# Trial by trial at a nanobody–methyltransferase interface

A phenylalanine in a loop near the N terminus of the target, ribosomal RNA large subunit methyltransferase E from Syntrophobacter fumaroxidans, lies against both CDR1 and CDR3 of the starting nanobody. Neighbouring helices and loops complete the site. Every structure and outcome here comes from computation, not from an assay.

Target sequence: MSYTVRDHYFHKAKKEHYLARAVYKLQEIQDRYKILKPGNRVLDLGAAPGSWMQFAREIVGPSGLVVGVDLKGVEHRFPEGVVVLQGDVTDPELARSLSVEHGPFDVVLSDMAPSTSGIRVADSARSALLFESALEMARSALRPGGHFVAKLFQGAEFHVLLQAVKRDFEWVKVTKPDASRKQSKEIYVIGMRLRKS

Starting nanobody: QVQLQESGGGLVQAGGSLRLSCAASGTRVSINPVGWYRQAPGKEREFVAAIYFFDKTEYADSVKGRFTISRDNAKNTVYLQMNSLKPEDTAVYYCAVDHYRPRSGKNELYWGQGTQVTVSS

A model of the two together, with the target as the first chain:
């Protein structure tokens, strides 16, 4: 049975592939909306373990810049043009230093989520706080015309946050990647072209 | 469409070296797992080496210390450096990718056509 033999050949790979599924979500968003381009300067919030940074670096190339920020350290070694910072994305001082040292950015990405508590209302509220922090960072760090992508757990906060993104960006899309589990409440909000202030 | 093209096979004396190349199109070797497998006449295809996301590598016990898998993301190419070759390494070597299909949300296995490696004593 050739299909059974094929499954066994990559059986060991399933664990490692499964751990990297976050990158497949960004790949789907990129294929559909083309938010990353060669030469772009990209800020990745909640970057650990670094899968989105790796993918972004491949797209923006050696002429681009990828800056990743996470409370956790990132152990992976990246090629030149990638900056890894350990920090709290909710800290206003970090926002200022990122803008001064590395800004302005073409794209801000956030795959931040709370550790799941199993209590939907609490998880949704914590996701909303992280999303708000990412949106505030995007406002300060993006150039006009730049793009924003952030994870959000659907909940009571969704419509207010979606309206906030619509005020800041010319086009807004909401998508649930095929790589996401169907039972997950995660979605991605994509703000395209930051309005001039 | 996903395509894999192996090259670098040939005839070599025992103790010698060869480098196999797997040039990919329609898939990203920097993201998807890529592996080398081999099949000798009358035997089942067996695992040789694989490279995963973040450059994690895996080797069959029979080739550890002698073979090295690597990749060049800019060329979208995966390599198998084979040193200290033995007659028992004689086989057709296949490149394979576990390609993620965004629209389906699933991985699909694609194979190259294979390249012959013959190690003479």
């Amino acid at each position: 049975m050739s299909y059974t033999v094929r499954d066994h050949y990559f059986h060991k790979a399933k664990k490692e592939h499964y751990l990297a599924r976050a990158v497949y979500k960004l790949q789907e968003i990129q294929d559909r909306y083309k938010i990353l381009k060669p030469g772009n300067r990209v800020l990745d919030l909640g970057a650990a373990p670094g899968s989105w940074m790796q993918f972004a670096r491949e797209i923006v190339g050696p002429s681009g810049l990828v800056v990743g920020v996470d409370l956790k350290g990132v152990e992976h070694r990246f090629p030149e043009g990638v900056v890894v910072l350990q920090g709290d994305v909710t800290d206003p001082e970090l926002a200022r230093s990122l803008s001064v040292e590395h800004g302005p950015f073409d794209v801000v990405l956030s795959d931040m989520a709370p550790s799941t508590s199993g209590i939907r209302v609490a998880d949704s509220a914590r996701s909303a706080l992280l999303f708000e922090s990412a949106l505030e960072m995007a406002r300060s760090a993006l150039r006009p015309g730049g793009h924003f992508v952030a994870k959000l757990f659907q909940g009571a906060e969704f419509h207010v946050l979606l309206q906030a993104v619509k005020r800041d960006f010319e086009w807004v899309k909401v998508t649930k990647p095929d790589a996401s589990r169907k039972q997950s409440k995660e979605i991605y909000v994509i703000g395209m072209r930051l309005r001039k202030s | 469409q996903v395509q894999l093209q192996e090259s670098g096979g040939g005839l070599v004396q025992a103790g010698g070296s060869l480098r196999l190349s797997c040039a990919a199109s329609g898939t990203r070797v920097s993201i998807n797992p890529v592996g080398w497998y081999r099949q000798a006449p009358g035997k089942e295809r067996e695992f040789v080496a694989a490279i995963y996301f973040f450059d994690k590598t895996e080797y069959a016990d029979s080739v550890k210390g002698r073979f090295t898998i690597s990749r060049d993301n800019a060329k979208n190419t995966v390599y198998l450096q084979m040193n200290s070759l033995k007659p028992e390494d004689t086989a057709v070597y296949y490149c394979a990718v576990d390609h993620y299909r965004p629209r389906s949300g699933k991985n699909e296995l694609y194979w190259g056509q294979g390249t012959q490696v013959t190690v003479s004593s």

Numbering is sequential along each chain, not an antibody scheme. All mutations are in the binder, and each trial modifies the best design so far, called the reference.

## Trial 1: p.Tyr52Ile

Tyr52 in CDR2 rests against target Ala13 and Glu16. Does p.Tyr52Ile leave predicted affinity intact?

Prediction: No, affinity drops, and the reference stays. The variant has no reliable pose, so contacts cannot explain the loss; isoleucine may lack the ring's reach.

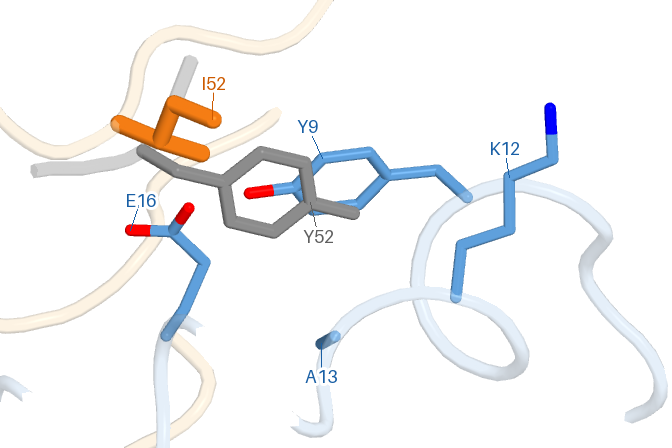
Close-up of p.Tyr52Ile with target Ala13 and Glu16, showing the old side chain in gray, the new in orange and target residues in blue. Each close-up shows one of several predicted models, with close polar atoms joined by dashes; the text follows the consensus of the predictions, so the two can differ.

## Trial 2: p.Asn32Asp

Asn32 in CDR1 only grazes target Tyr24. How does p.Asn32Asp change predicted affinity?

Prediction: It probably raises it, making this the new reference. Asp32 packs against target Tyr24 and hydrogen-bonds to it, plausibly because a carboxylate is a good acceptor for the phenolic hydroxyl. Binder Ile31 also gains target Ala20, though some CDR2 contacts lapse.

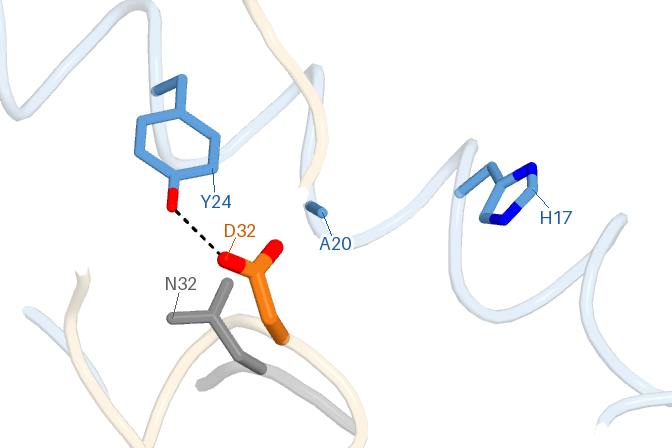
p.Asn32Asp with target His17, Ala20 and Tyr24.

## Trial 3: p.Phe53Leu/p.Leu109Phe

Phe53 in CDR2 sits among target Glu16, Leu19, Ala20, Val23, Ser51 and Gln54; Leu109 in CDR3 touches target Phe10. Could this pair boost predicted binding?

Prediction: No, it likely reduces binding, and is discarded. Leu53 keeps only target Leu19, Ser51 and Gln54, while Phe109 trades target Phe10 for Val5 and Tyr9. Either loss of packing could be responsible.

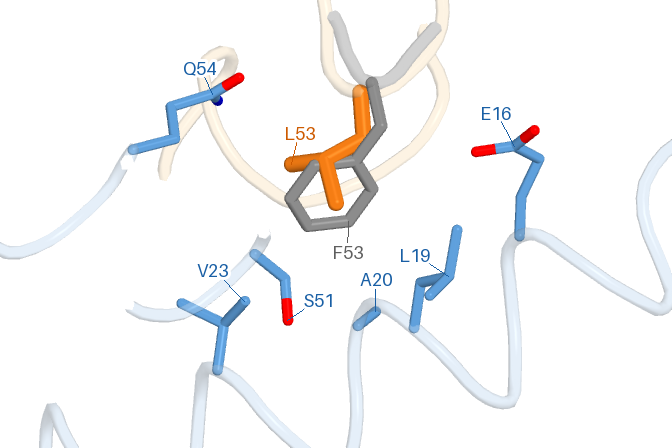
p.Phe53Leu with target Leu19, Val23, Ser51 and Gln54.

## Trial 4: p.Arg28Met/p.Tyr100Asp

Arg28 in CDR1 hydrogen-bonds to target Gln27, touches Phe55 and forms a salt bridge with target Glu58. Tyr100 in CDR3 lies on target Arg21 and Tyr24. Which is predicted to bind more strongly, variant or reference?

Prediction: The reference, by a wide margin. No dependable pose emerges. Removing a positive charge and an aromatic ring together leaves the cause unresolved.

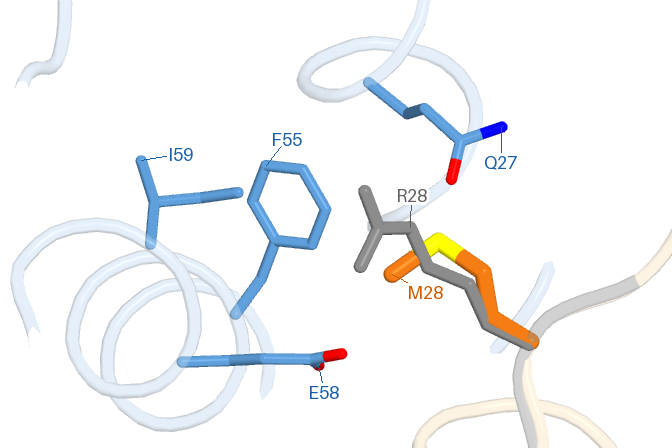
p.Arg28Met, overlaid on the reference pose, with target Gln27, Phe55 and Glu58.

## Trial 5: p.Ile31Tyr/p.Glu58Thr

Ile31 in CDR1 nestles against target Ala20, Val23 and Tyr24; the binder's Glu58, in CDR2, brushes target His11. Does predicted affinity survive these mutations?

Prediction: No, it falls, so the reference stands. The model cannot place the variant with confidence. Tyrosine may be too bulky for isoleucine's niche, but neither mutation is tested alone.

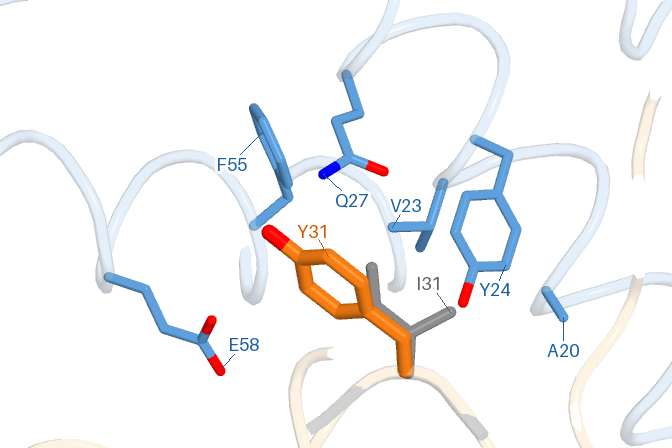
p.Ile31Tyr with target Ala20, Val23 and Tyr24.

## Trial 6: p.Arg28Lys/p.Asp32Leu

Arg28 engages target Gln27, Phe55 and Glu58, and Asp32 bonds to target Tyr24. What does this pair do to predicted affinity?

Prediction: It probably lowers it sharply, and is rejected. The pose is too uncertain to read. Lysine keeps the charge with fewer hydrogen-bond donors, while leucine's side chain cannot hydrogen-bond; either could matter.

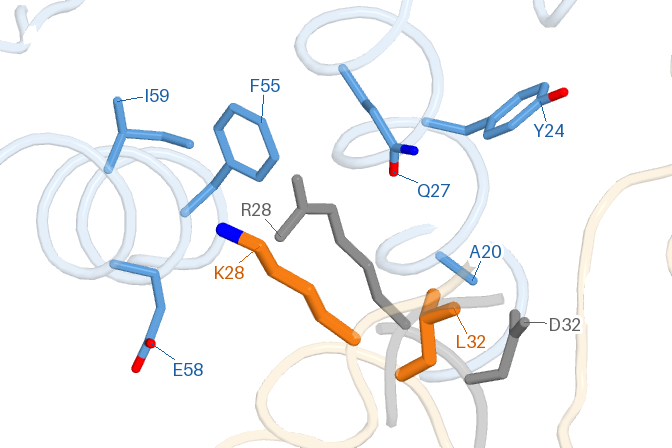
p.Arg28Lys/p.Asp32Leu with target Tyr24, Gln27, Phe55 and Glu58.

## Trial 7: p.Phe53Tyr/p.Leu109Asp

Phe53 occupies the pocket around target Leu19 and Val23, and Leu109 meets target Phe10. Might these mutations strengthen predicted binding?

Prediction: No, binding likely weakens, and the reference holds. Tyr53 keeps most pocket contacts but stops packing on target Glu16 and Ala20. Asp109 finds no lasting partner, perhaps because a charge suits this aromatic patch poorly, although the added hydroxyl may share the blame.

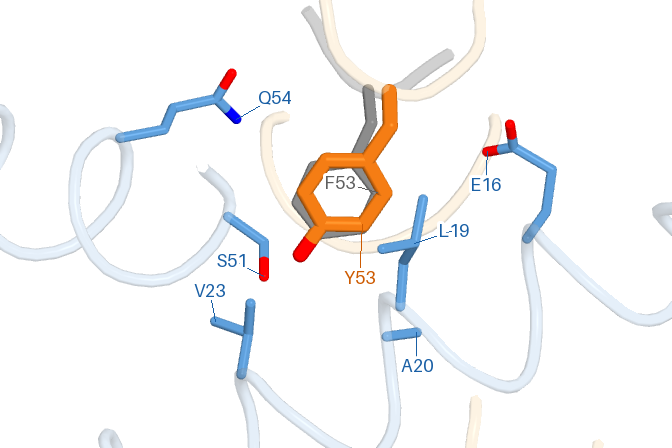
p.Phe53Tyr with target Glu16, Leu19, Ala20 and Val23.

## Trial 8: p.Gly105Gln

Gly105 in CDR3 has no persistent target contact. Ranked against the reference, is p.Gly105Gln predicted to bind more strongly or less?

Prediction: Neither; they look equivalent, so glycine stays. Gln105 hydrogen-bonds to the backbone of target Asp178 and Ser180. Such bonds may merely replace those made with water.

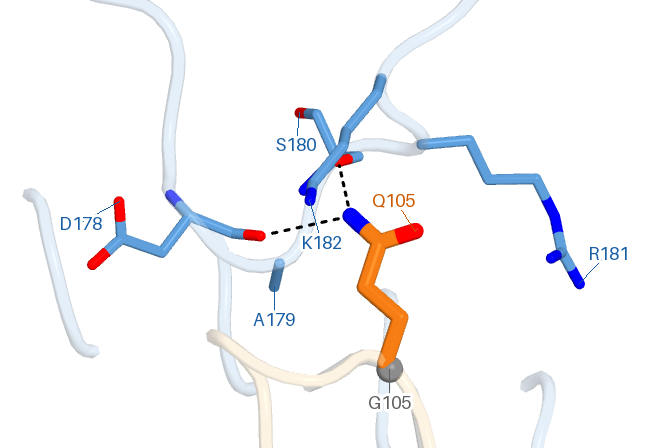
p.Gly105Gln with target Asp178, Ala179 and Ser180.

## Trial 9: p.Asp98Leu/p.Asn107Ser

In CDR3, Asp98 touches target Phe10, Asn107 bonds through its backbone to target Arg6, and both hydrogen-bond to target His17. Does this pair preserve predicted affinity?

Prediction: Affinity actually increases, and the variant becomes the reference. Leu98 packs on target Ala13, Ser107 retains a bond to target His17, and binder Tyr100 settles against target His17 and Ala20. Removing a charge from nonpolar surroundings may help, but the credit cannot be divided.

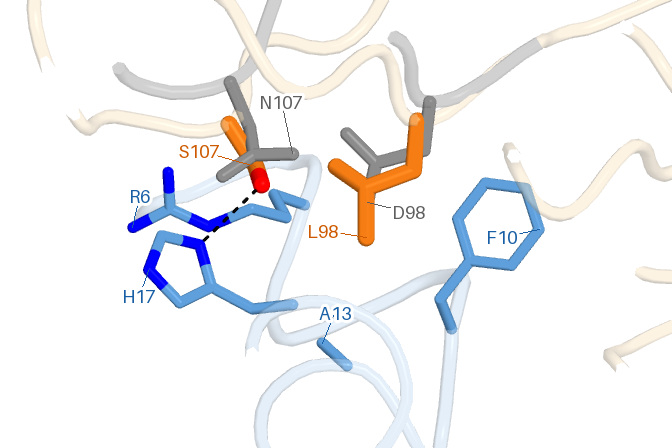
p.Asp98Leu/p.Asn107Ser with target Arg6, Phe10, Ala13 and His17.

## Trial 10: p.Tyr100Phe/p.Gly105Gln

Tyr100 contacts target His17, Ala20, Arg21, Tyr24 and Ala179, hydrogen-bonding to the Ala179 backbone. Gly105 skims target His17. How does predicted affinity respond?

Prediction: It probably rises greatly, and both mutations enter the reference. Phe100 keeps the ring's packing, while Gln105 takes over bonding to the target Ala179 backbone and leans on target Arg181. Since glutamine alone was neutral earlier, the gain may come from losing the hydroxyl or from the two mutations cooperating.

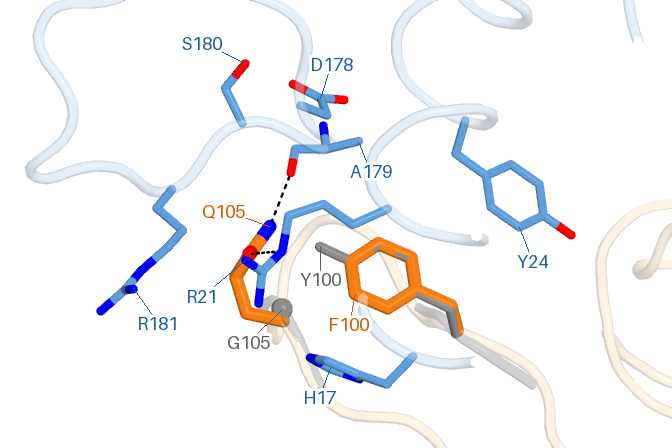
p.Tyr100Phe/p.Gly105Gln with target His17, Tyr24, Ala179 and Arg181.

## Trial 11: p.Arg28Ser/p.Phe54Met

Arg28 now bonds to target Gln27 and pairs with target Asp31. Phe54 in CDR2 lies among target Gly50, Ser51, Gln54, His76 and Phe78. Could these mutations enhance predicted binding?

Prediction: No, they likely reduce it greatly, and are dropped. Ser28 makes no stable contact. Met54 keeps the same neighbours but loses backbone hydrogen bonds to target Gln54 and His76. Both changes plausibly loosen the interface.

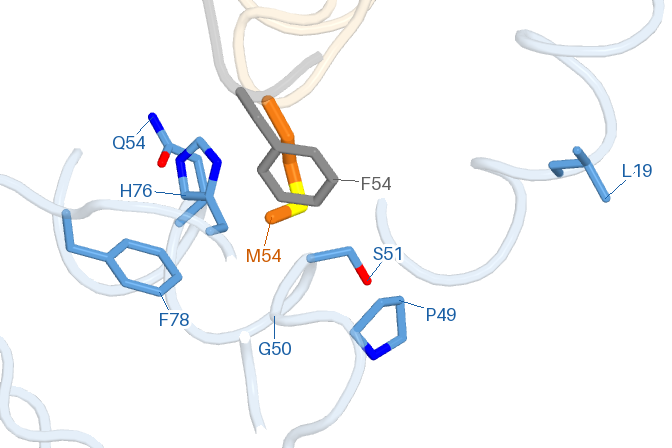
p.Phe54Met with target Gly50, Ser51, Gln54, His76 and Phe78.

## Trial 12: p.Glu58Asp/p.Phe100Tyr

Binder Glu58 rests on target His11, and Phe100 spans target His17, Ala20, Arg21, Tyr24 and Ala179. Which ranks higher in predicted binding, variant or reference?

Prediction: The reference binds far more strongly. The pose shifts: Asp58 touches target Tyr9 and forms a salt bridge with Lys12, while Tyr100 retains only target His17 and Tyr24. This fits a preference for phenylalanine, though Asp58 could also drive the shift.

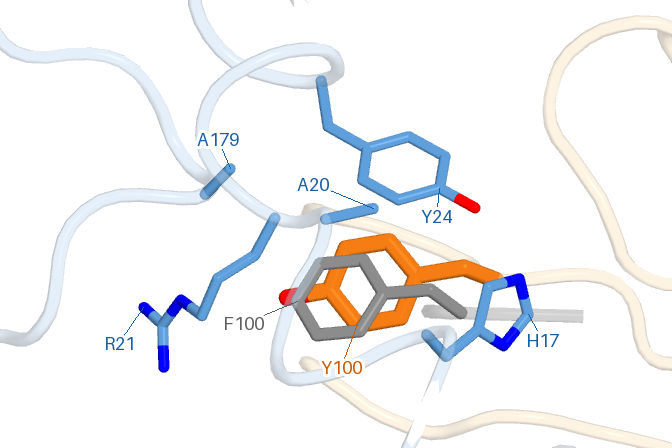
p.Phe100Tyr with target His17, Ala20, Arg21, Tyr24 and Ala179.

## Trial 13: p.Tyr52Arg

Tyr52 now lies against target Phe10, Lys12 and Glu16 and bonds to the target His11 backbone. Does p.Tyr52Arg keep predicted affinity intact?

Prediction: No, affinity declines, so tyrosine remains. Arg52 touches target Ala13 and forms a salt bridge with Glu16, but approaches the like charge of target Lys12. Since isoleucine also fares worse, the lost ring and hydroxyl are the likely common cause.

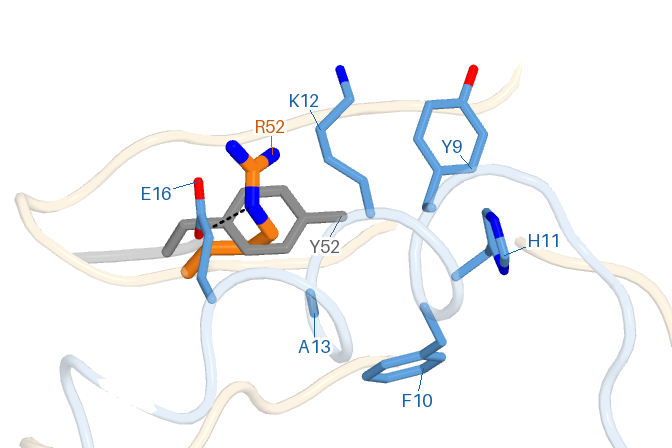
p.Tyr52Arg with target Phe10, His11, Lys12 and Glu16.

## Trial 14: p.Thr27Ser/p.Phe53Leu

Thr27 in CDR1 has glancing contact with target Tyr24; Phe53 packs on target Glu16, Leu19, Val23, Ser51 and Gln54. How does this pair affect predicted affinity?

Prediction: It probably lowers it steeply, leaving the reference unchanged. Ser27 has no regular partner, and Leu53 loses target Glu16 and Val23. The emptier pocket seems the likelier cause, though this pairing cannot establish that.

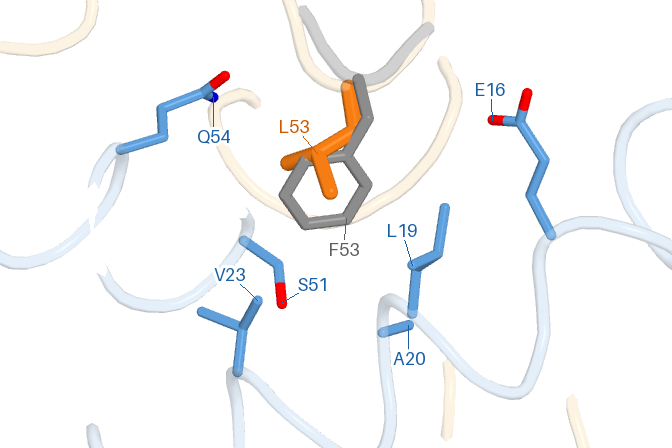
p.Phe53Leu with target Glu16, Leu19, Val23 and Gln54.

## Trial 15: p.Gln105Asp

Gln105 bonds to the backbone of target Ala179 and touches target Arg181. Could p.Gln105Asp boost predicted binding?

Prediction: No, it likely reduces binding, and glutamine is retained. Asp105 forms salt bridges with target Arg21 and Arg181, but the pose moves, and binder Asp32 and Pro33 lose packing on target Tyr24 and Phe10, respectively. The new charge pairs may pull the binder out of register.

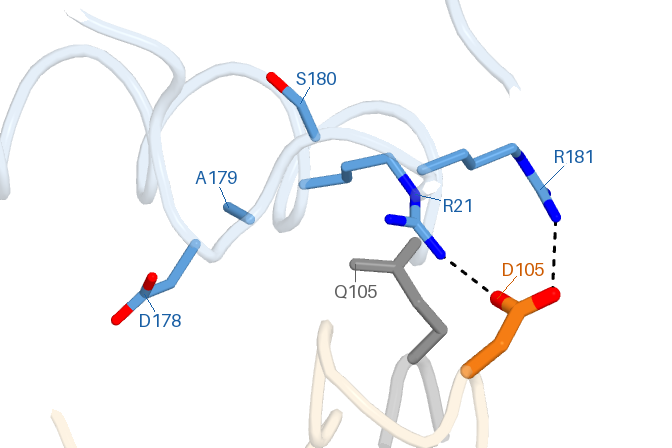
p.Gln105Asp with target Arg21, Ala179 and Arg181.

## Trial 16: p.Phe100Leu/p.Leu109Met

Phe100 reaches from target His17 and Tyr24 across to Ala179, while Leu109 rests on target Tyr9 and Phe10. Is the variant or the reference predicted to bind more tightly?

Prediction: The reference, by far. Leu100 keeps its helix contacts but loses target Ala179, and Met109 only brushes target Tyr3 and Val5. Both seem to fit less well, and their effects cannot be separated.

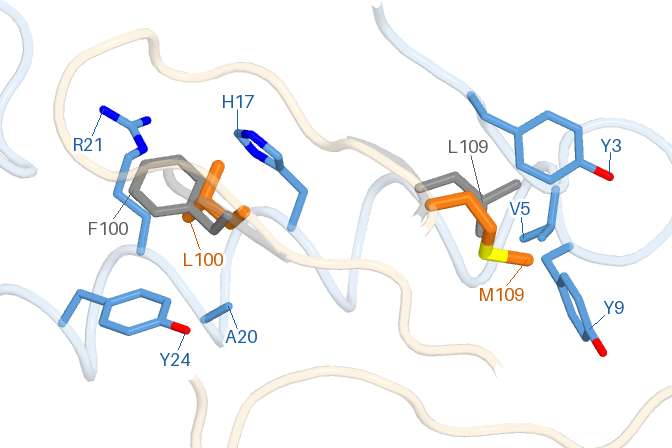
p.Phe100Leu/p.Leu109Met with target Val5, Tyr9, His17 and Tyr24.

## Trial 17: p.Phe53Leu

Phe53 packs on target Glu16, Leu19, Val23, Ser51 and Gln54, and its backbone bonds to Glu16. Does p.Phe53Leu alone leave predicted affinity intact?

Prediction: No, affinity drops sharply, and the reference is kept. Leu53 loses target Glu16 and Leu19, and binder contacts with target Tyr9 and Phe10 also suffer. Leucine alone thus suffices for a large loss, probably because it underfills the pocket.

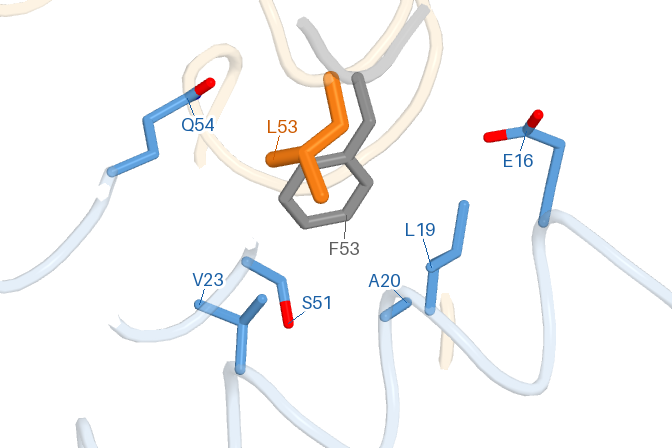
p.Phe53Leu with target Glu16, Leu19, Val23 and Ser51.

## The resulting design

The best design comes from trial 10 and carries p.Asn32Asp/p.Asp98Leu/p.Tyr100Phe/p.Gly105Gln/p.Asn107Ser. It has a confidently modelled interface and is predicted to bind far better than the start.

Final nanobody: QVQLQESGGGLVQAGGSLRLSCAASGTRVSIDPVGWYRQAPGKEREFVAAIYFFDKTEYADSVKGRFTISRDNAKNTVYLQMNSLKPEDTAVYYCAVLHFRPRSQKSELYWGQGTQVTVSS

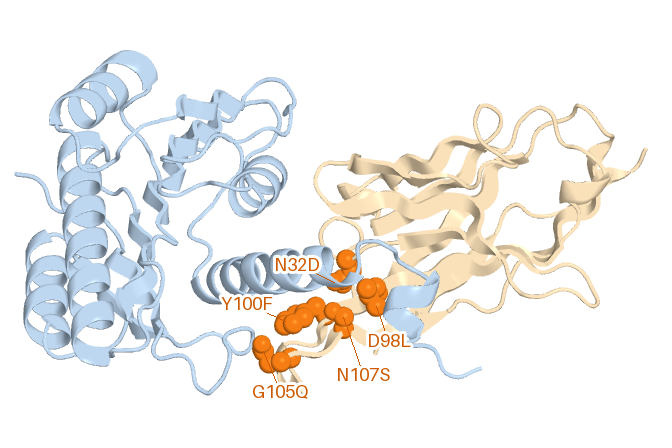
The final complex, with the target pale blue, the binder pale orange and side chains that differ from the start as orange spheres.

## What this target wants

The predictions favor well-fitted aromatic rings: binder Tyr52 beside target Phe10 and Lys12, Phe53 in the pocket by target Leu19 and Val23, and Phe100 between target Tyr24 and Ala179. They also favor an acceptor, Asp32, for target Tyr24. Single mutations support positions 32, 52 and 53, whereas the case for Phe100 rests on pairs.

Paired mutations likewise suggest keeping binder Arg28 near target Gln27 and Asp31, Ile31 against target Val23, Phe54 by target His76, and Leu98 and Leu109 around target Phe10. Small, polar Ser107 suits target His17, and neutral Gln105 suits the target Ala179 backbone.

The predictions disfavor replacing the rings with aliphatic side chains, or adding salt bridges at binder positions 52 and 105 at the expense of existing packing and hydrogen bonds.